# Substitutions in a minibinder against a DUF2383 domain protein

The target, a DUF2383 domain-containing protein from Eubacteriales (possibly one domain of it): MEDSEALLRFIHKNAAMGVGTLPQALSLPQSRAMTSALQDQLREYRSIAARSQSYAKEKGLHLKGPGSAALTMSGMMLRAQTALDPSTSKLAEMMIQGSTMGTVEMTRRLHQLSDQSDPELVSLGRQLLQTEEQNIQQMKRFL

The starting 63-residue minibinder: QIEAAIRNLSKDELQELLRLLAELMFELLANFFFDDDDEDDEEEEEIYEEMADVVEAILEVIQ

In silico complex, binder last:
Amino acid sequence: MEDSEALLRFIHKNAAMGVGTLPQALSLPQSRAMTSALQDQLREYRSIAARSQSYAKEKGLHLKGPGSAALTMSGMMLRAQTALDPSTSKLAEMMIQGSTMGTVEMTRRLHQLSDQSDPELVSLGRQLLQTEEQNIQQMKRFL
Amino acid sequence: QIEAAIRNLSKDELQELLRLLAELMFELLANFFFDDDDEDDEEEEEIYEEMADVVEAILEVIQ
């Protein structure tokens, strides 16, 4: 029970951070191909966040997600790095770093689940994992 | 005051400070992601806001 709630909160928090951070990344200097890639990623994070909220609603759970201060800090981190290195390659590197962190932790959490875990929740976690892995491969093109 | 200190630094010093702040921000965001609780406390929120304010002040000087 509590492990399932913690997993749901983690999935939503990560997707919601993507939803809040990617528009800030899209405002930075970059190639058109990078913009198209980030827009695709934003759509995927929005889908996962929406799916997480729907699951929470059905279970009577409240998902808070990242606060405005955390989202502001992530945007300022991107602006700082872009001021230091405005290349599309550096932006891709930063996106890979964030997605890799999500991949590692999501993999760890999925391995900790019991066989009795709700299949829908497991499916949602795997969707996030697959999205992060795809995003890493997509960003490698821009290194 | 932080703004006055920033004005006294060279461009190279500001760029190095900016790099260090960006690295610290990344580590703080990583800790946020690994936390099982999705609720920020008031202390964390203040830290995030202070760091963002410092970065913004630096960017305004070196623009």
């Amino acid at each position: 029970m509590e492990d399932s709630e913690a997993l749901l909160r983690f999935i939503h928090k990560n997707a919601a951070m993507g939803v809040g951070t990617l528009p800030q990344a899209l405002s930075l200097p970059q190639s058109r191909a990078m913009t198209s890639a980030l827009q695709d990623q934003l759509r995927e994070y929005r889908s996962i966040a929406a799916r997480s909220q729907s699951y929470a609603k059905e279970k009577g759970l409240h998902l808070k997600g990242p606060g405005s201060a955390a989202l502001t800090m992530s945007g300022m981190m991107l602006r700082a790095q872009t001021a230091l290195d405005p290349s599309t390659s550096k932006l891709a590197e930063m996106m890979i770093q964030g997605s890799t962190m999500g991949t590692v932790e999501m993999t760890r959490r999925l391995h900790q689940l019991s066989d009795q875990s709700d299949p829908e929740l497991v499916s949602l976690g795997r969707q996030l994992l697959q999205t992060e892995e795809q995003n890493i491969q997509q960003m490698k093109r821009f290194l | 005051q932080i703004e006055a200190a920033i004005r006294n630094l060279s461009k190279d010093e500001l760029q190095e400070l900016l790099r260090l702040l960006a690295e610290l921000m990344f580590e703080l965001l990583a800790n946020f992601f690994f936390d099982d609780d999705d609720e920020d406390d008031e202390e964390e929120e203040e830290i995030y806001e202070e760091m963002a304010d410092v970065v913004e002040a630096i960017l305004e000087v070196i623009q």

The target site was largely helical, with a hydrophobic stretch from Ala69 to Leu84 that included Met73, Met76 and Met77. Nearby lay Met17, Met101 and the basic residues Arg9, Lys13, Lys64 and Arg109. The binder covered the site with its second and third helices and the acidic loop between them.

The structures and binding effects here came from a prediction model, so treat them as educated guesses rather than measurements. Each mutant was made from, and compared with, the best design so far, called the parent.

## 1. Binder position 59

The first mutant had methionine in place of Leu59, a third-helix residue resting against target Arg79. Predicted affinity fell. Methionine reached target Ala80 and Ala83 as well, while some second-helix contacts shifted. The contacts offered no clear explanation, though leucine's less flexible side chain may have suited the spot.

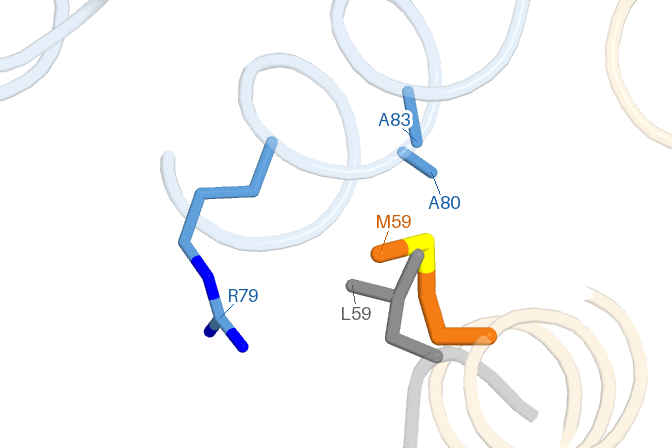
Methionine in place of Leu59 near target Arg79, Ala80 and Ala83, with the old side chain gray, the new one orange and target residues blue. In every panel, a dashed line is a polar contact in that particular model; a bond that most other predictions lack is treated as absent in the text.

## 2. Binder positions 49 and 59

Aspartate went in place of Glu49, which touched target Ala69, and glutamine in place of Leu59, beside target Arg79. The pair was predicted to diminish binding sharply, and no reliable complex emerged. Losing a hydrophobic side chain could have contributed, as could aspartate's poor helix propensity.

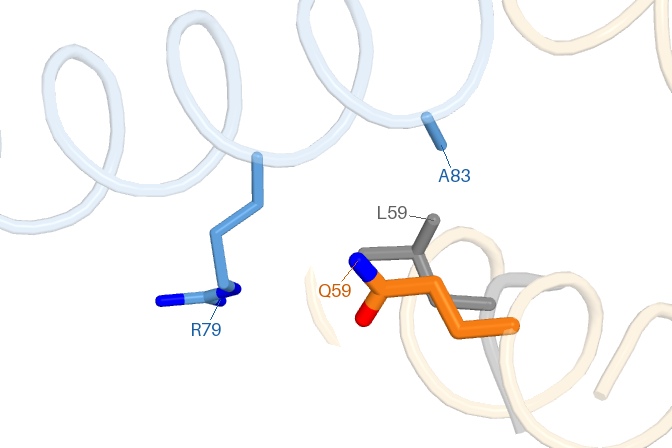
Glutamine in place of Leu59, with target Arg79 and Ala83.

## 3. Binder position 58

This mutant carried alanine in place of Ile58, a third-helix residue with no persistent target contact. It ranked worse. Alanine made no contact either, but binder Glu56 lost target Met76, and binder Asp38 stopped resting against target Lys64. Perhaps isoleucine had supported the binder's own fold.

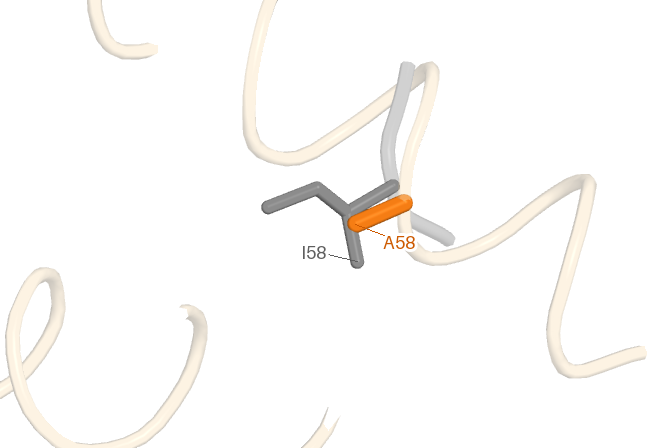
Alanine in place of Ile58, with no target residue near enough to draw.

## 4. Binder positions 36 and 52

Here glutamate stood in place of Asp36, the loop's salt-bridge partner for target Arg109, and glutamine in place of Ala52, which faced target Met76. The combination was expected to reduce affinity. Glu36 touched target Ala6 but lacked the salt bridge. Gln52 met target Met73 and Met76 and hydrogen-bonded to the Ala69 backbone. Either the lost charge pair or polar bulk among the methionines might have been responsible.

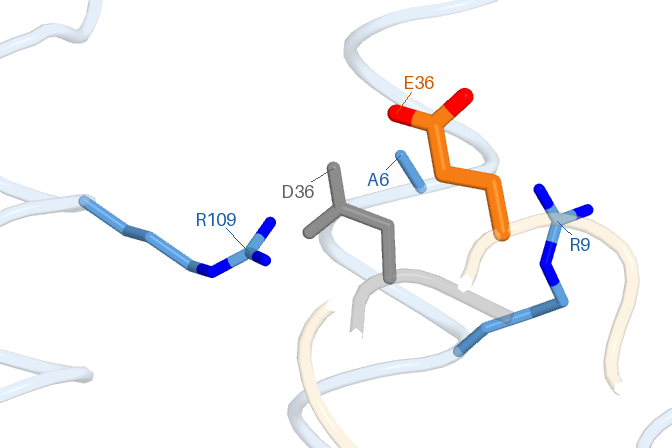
Glutamate in place of Asp36, with target Ala6, Arg9 and Arg109.

## 5. Binder position 39

Aspartate was tried in place of Glu39, a loop residue lying against target Lys64. The substitution was predicted to be neutral. The shorter side chain had no lasting target contact, suggesting that the original one had contributed little.

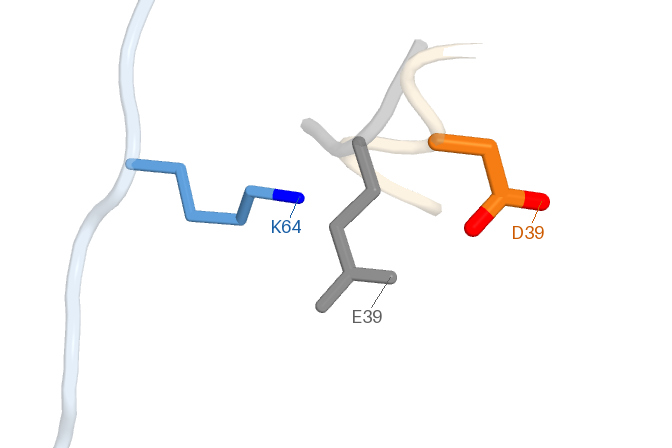
Aspartate in place of Glu39, with target Lys64.

## 6. Binder positions 29 and 30

The second helix received glutamine in place of Leu29, which nestled against target Met73, Ser74 and Met77, and valine in place of Ala30, next to target Met101. Predicted affinity dropped. Gln29 only grazed the target, Val30 kept Met101, and binder Phe32 lost target Lys13 and Met17. An amide on this greasy surface, or β-branching within the helix, may have disturbed the fit.

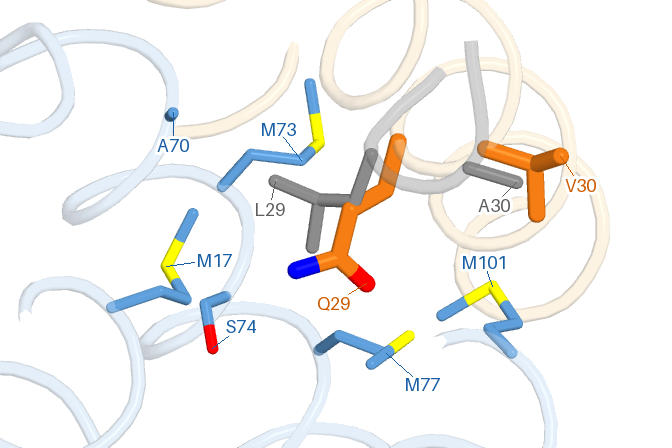
Glutamine in place of Leu29 and valine in place of Ala30, with target Met17, Met73, Ser74, Met77 and Met101.

## 7. Binder position 32

Next came tyrosine in place of Phe32, whose ring lay against target Lys13, Met17 and Pro66 and whose backbone hydrogen-bonded to Lys13. The ranking hardly moved. Tyrosine kept those interactions, touched target Ala70 and hydrogen-bonded to the Gly67 backbone. The new bond may only have repaid the cost of stripping water from the hydroxyl.

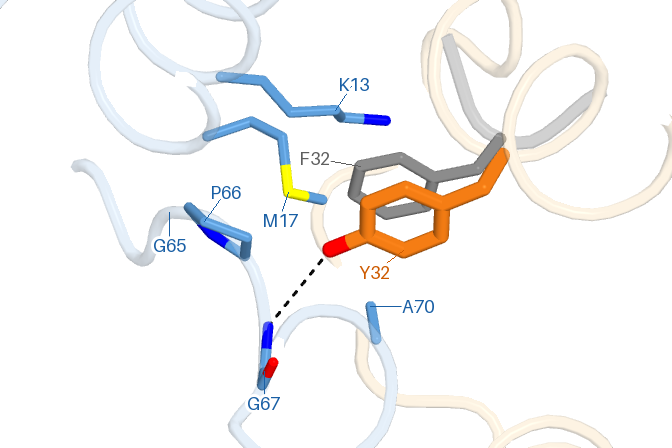
Tyrosine in place of Phe32, with target Lys13, Met17, Pro66, Gly67 and Ala70.

## 8. Binder positions 18, 36 and 39

This mutant combined asparagine in place of Leu18, glutamate in place of Asp36 and arginine in place of Glu39. The originals had contacted target Ala80 and Leu84, Arg109, and Lys64, respectively. It ranked far worse, with no trustworthy binding pose. Lost hydrophobic contact, a disturbed salt bridge and positive charge beside Lys64 were all plausible causes.

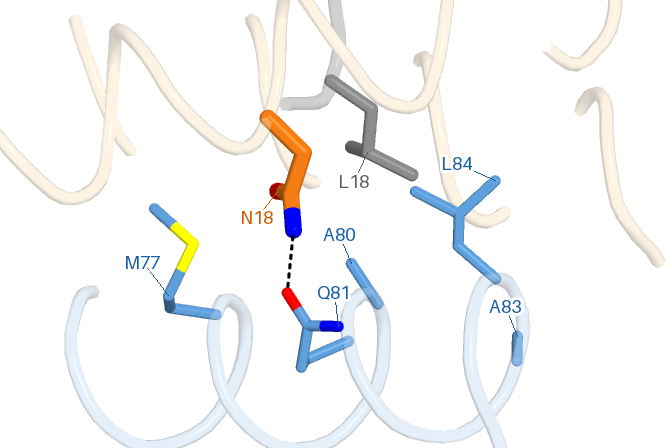
Asparagine in place of Leu18, with target Met77, Ala80, Gln81 and Leu84.

## 9. Binder positions 32, 38 and 59

Glutamate went in place of both Phe32, by target Lys13, Met17 and Pro66, and Leu59, by target Arg79. Glutamine went in place of Asp38, which paired with target Arg9 and hydrogen-bonded to the backbone of Lys64 and Gly65. Predicted affinity fell steeply, and the binder could not be placed with confidence. Giving up hydrophobic side chains and a salt bridge together probably cost too much.

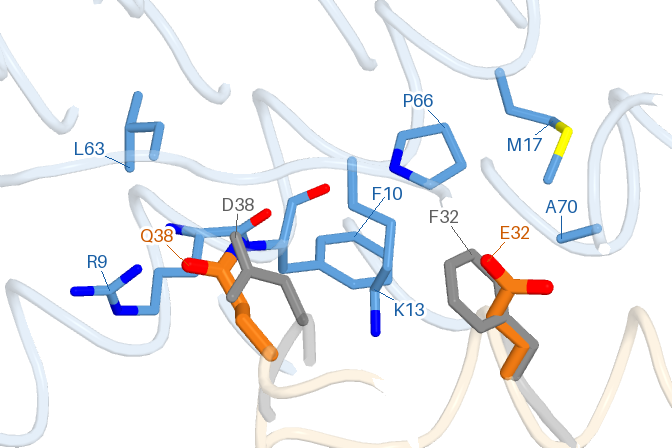
Glutamine in place of Asp38 and glutamate in place of Phe32, overlaid on the parent's pose near target Arg9, Lys13, Met17 and Pro66.

## 10. Binder positions 48 and 55

The third helix took methionine in place of Tyr48, which covered target Ala69, Ala70 and Met73, and threonine in place of Val55, which touched target Met76. Together they were predicted to boost binding, and this mutant became the parent. Met48 retained Ala69 and Met73, while Thr55 met Met73, Met76 and Met77. A slimmer residue at 48 may have let the helix settle closer, but neither substitution was tested alone.

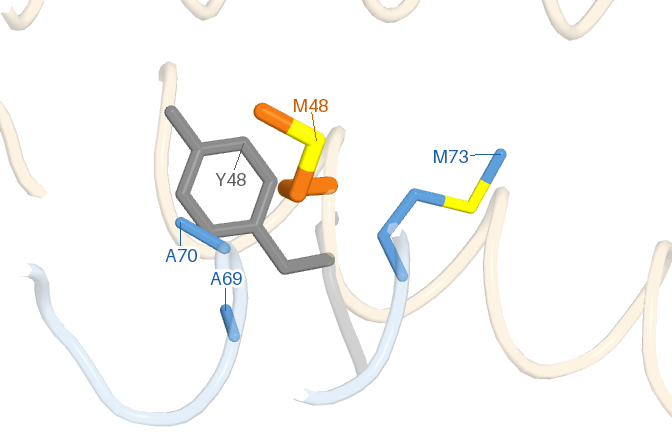
Methionine in place of Tyr48, with target Ala69, Ala70 and Met73.

## 11. Binder position 40

The loop was given glycine in place of Asp40, which formed a salt bridge with target Lys64 in the new parent. Predicted affinity held about level. Glycine made no consistent target contact, so the bridge seemed dispensable, perhaps because other acidic residues lay nearby.

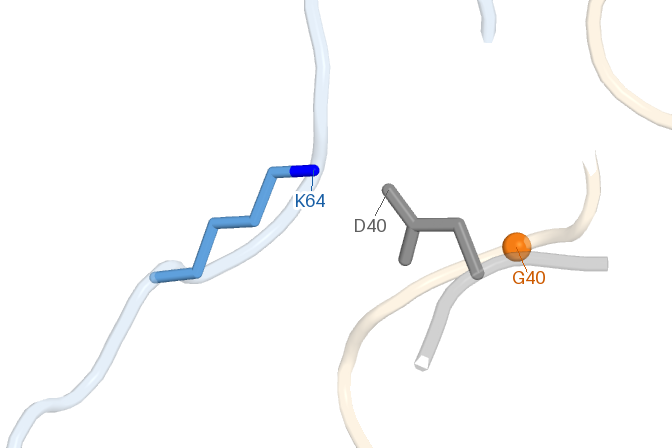
Glycine in place of Asp40, with target Lys64.

## 12. Binder positions 34, 35 and 40

Arginine went in place of Phe34, which touched target Phe10 and Glu105. It came with threonine in place of Asp35, whose backbone bonded to target Lys13, and proline in place of Asp40, the partner of target Lys64. The set was expected to enhance affinity and was carried forward.

Arg34 formed a salt bridge with Glu105. Thr35 kept the backbone bond and added a side-chain hydrogen bond to Lys13, and the backbones of both new residues bonded to target Arg109. Pro40 merely brushed target Pro66 and Ala70. Better polar pairing or a stiffer loop could have explained the gain.

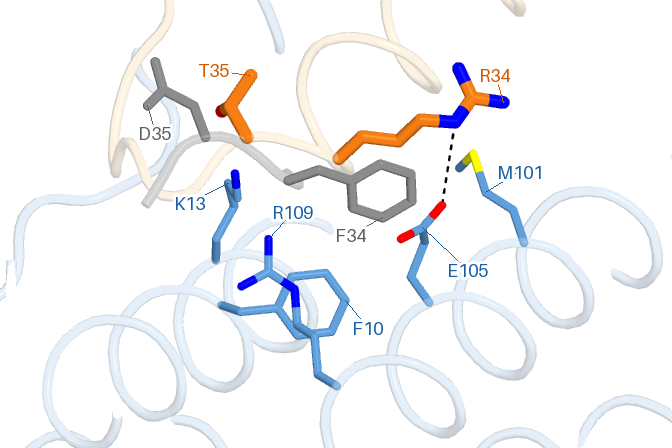
Arginine in place of Phe34 and threonine in place of Asp35, with target Phe10, Lys13, Glu105 and Arg109.

## 13. Binder positions 19, 33 and 59

This mutant had histidine in place of Arg19, which skimmed target Leu84, and lysine in place of Leu59, beside target Arg79. It also had glutamate in place of Phe33, which sat against target Lys13, Asn14, Met17 and Met101. The trio was predicted to be strongly deleterious and gave no dependable complex. Burying a carboxylate among methionines, or setting lysine against arginine, was likely costly.

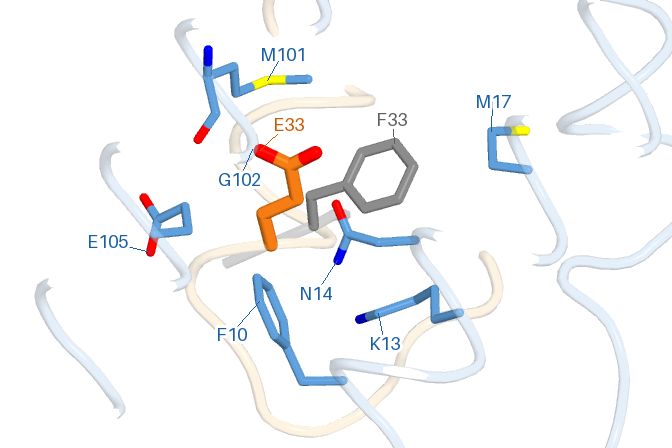
Glutamate in place of Phe33, overlaid on the parent's pose near target Lys13, Asn14, Met17 and Met101.

## 14. Binder position 33

Methionine in place of Phe33 was the only substitution here, at the same spot by target Lys13, Asn14, Met17 and Met101. Predicted affinity rose, making this the parent. Met33 gave up Met101 but kept the rest, while binder Met25 gained target Met76 and binder Phe32 gained target Ala70. A flexible side chain that stayed hydrophobic may have let its neighbors seat better.

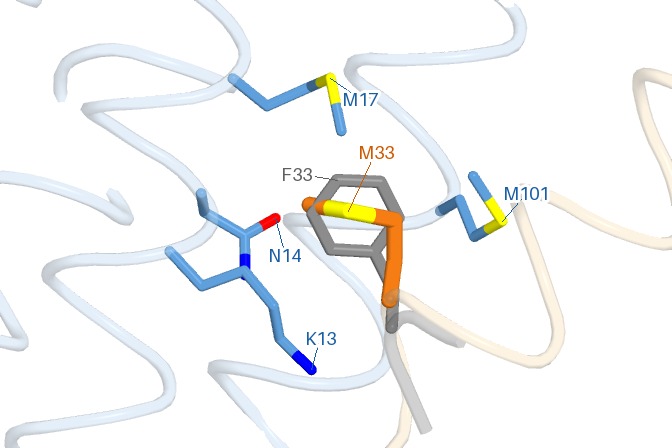
Methionine in place of Phe33, with target Lys13, Asn14, Met17 and Met101.

## 15. Binder positions 26, 29 and 37

Leucine stood in place of Phe26, which touched target Met77 and Gln97, and alanine in place of Leu29, which touched target Ala70, Met73, Ser74 and Met77. The loop had glutamate in place of Asp37, whose backbone bonded to target Lys13. The mutant ranked about level with the parent.

Leu26 kept Met77, Ala29 scarcely reached Met73, and Glu37 preserved the backbone bond. Bulk at 29 thus appeared optional, so mutant 6 may have suffered from polarity there or from its valine.

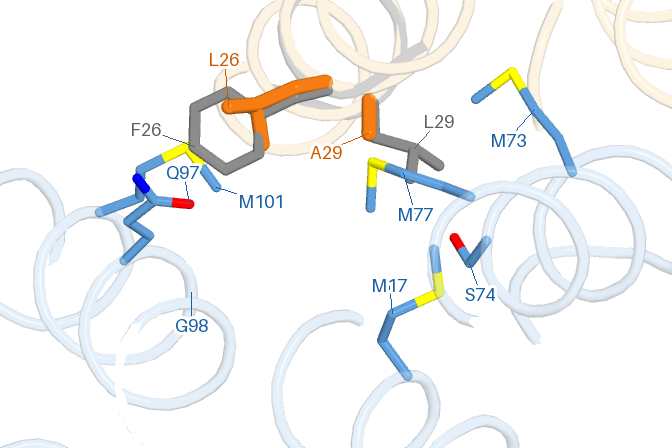
Leucine in place of Phe26 and alanine in place of Leu29, with target Met73, Ser74, Met77 and Gln97.

## 16. Binder position 39

Glutamine was put in place of Glu39, still adjacent to target Lys64. The predicted effect was neutral. Gln39 touched target Lys64, Pro66 and Gly67 and hydrogen-bonded to the Gly65 backbone. As with aspartate, changing the contacts at this presumably exposed position mattered little.

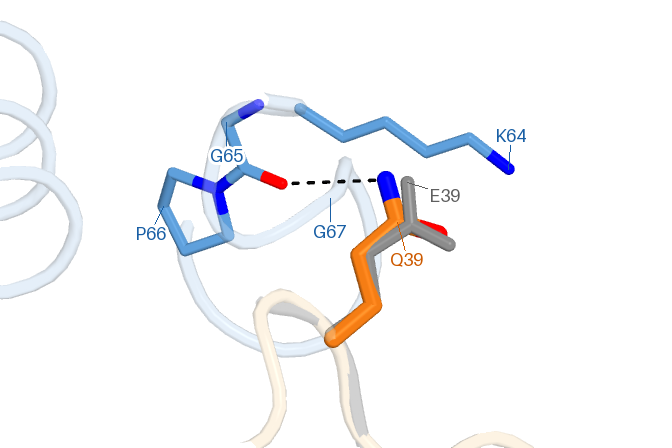
Glutamine in place of Glu39, with target Lys64, Gly65, Pro66 and Gly67.

## 17. Binder position 45

The third helix received aspartate in place of Glu45, which leaned on target Ala69. This was predicted to diminish binding. Asp45 still touched Ala69, and the second-helix contacts shifted much as in the favorable mutant 10, so contacts did not explain the loss. Aspartate's weaker helix propensity was one possibility.

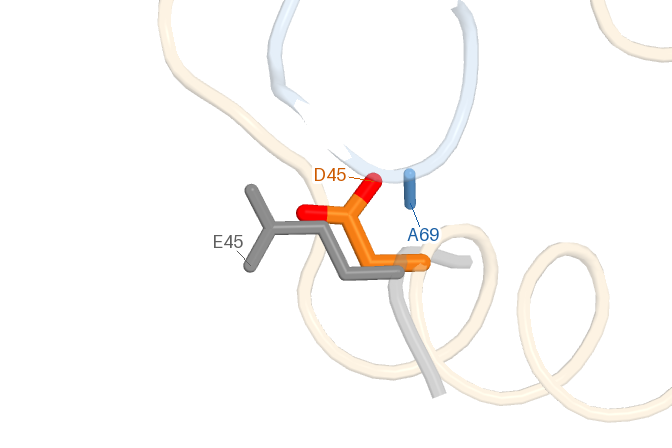
Aspartate in place of Glu45, with target Ala69.

## 18. Binder position 15

This mutant had arginine in place of Gln15, a second-helix residue touching target Leu84. Predicted affinity was essentially unchanged. Arginine kept the contact and added a hydrogen bond to the Leu84 backbone, which probably competed with water at the interface's edge.

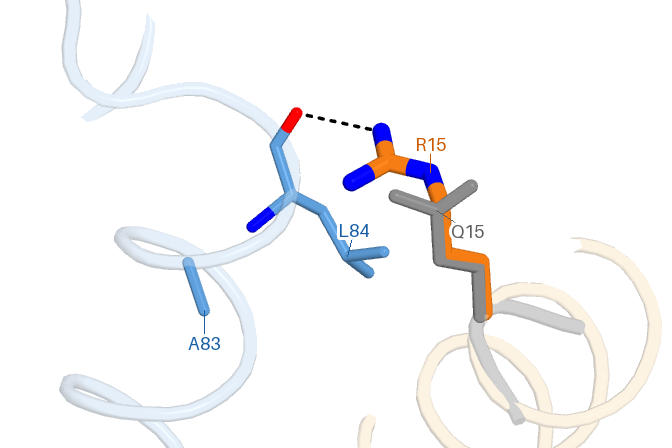
Arginine in place of Gln15, with target Ala83 and Leu84.

## What the predictions favored

Mutant 14 was the best overall, ranking far better than the start with a confidently predicted interface. It carried Met33, Arg34, Thr35, Pro40, Met48 and Thr55.

Its sequence: QIEAAIRNLSKDELQELLRLLAELMFELLANFMRTDDDEPDEEEEEIMEEMADVTEAILEVIQ

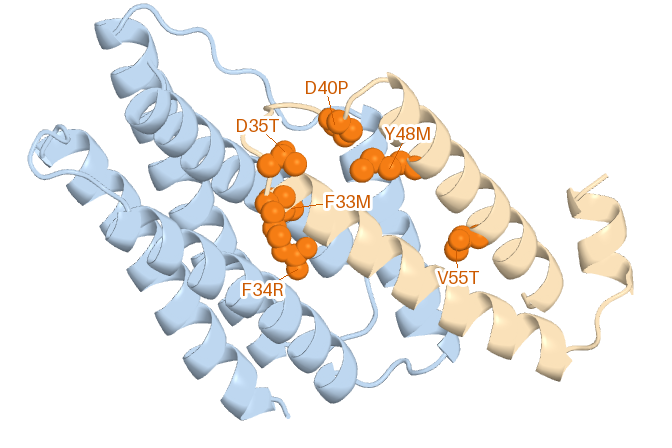
The final complex, with the target pale blue, the binder pale orange and side chains that differ from the start as orange spheres.

The predictions favored a mostly hydrophobic face against the target's methionine-rich helix. Binder Met25, Phe26, Leu29, Met48, Ala52 and Thr55 covered that patch, with Leu18 by target Leu84 and Leu59 by target Arg79. Near target Lys13 and Met17, either phenylalanine or tyrosine suited binder position 32, and methionine was preferred at 33.

The target's basic residues were matched by polar partners: binder Thr35 for Lys13, Asp36 for Arg109 and Asp38 for Arg9. Binder Arg34 kept its backbone bond to Arg109, although its salt bridge with target Glu105 was absent from the final model. Extra hydrogen bonds from binder positions 15, 32 and 39 brought no predicted gain.

The predictions argued against methionine at binder position 59, alanine at 58 and aspartate at 45. Above all, they disfavored polar or charged residues at 18, 32, 33 and 59. Every such mutant ranked far worse, though each carried other substitutions that could have shared the blame.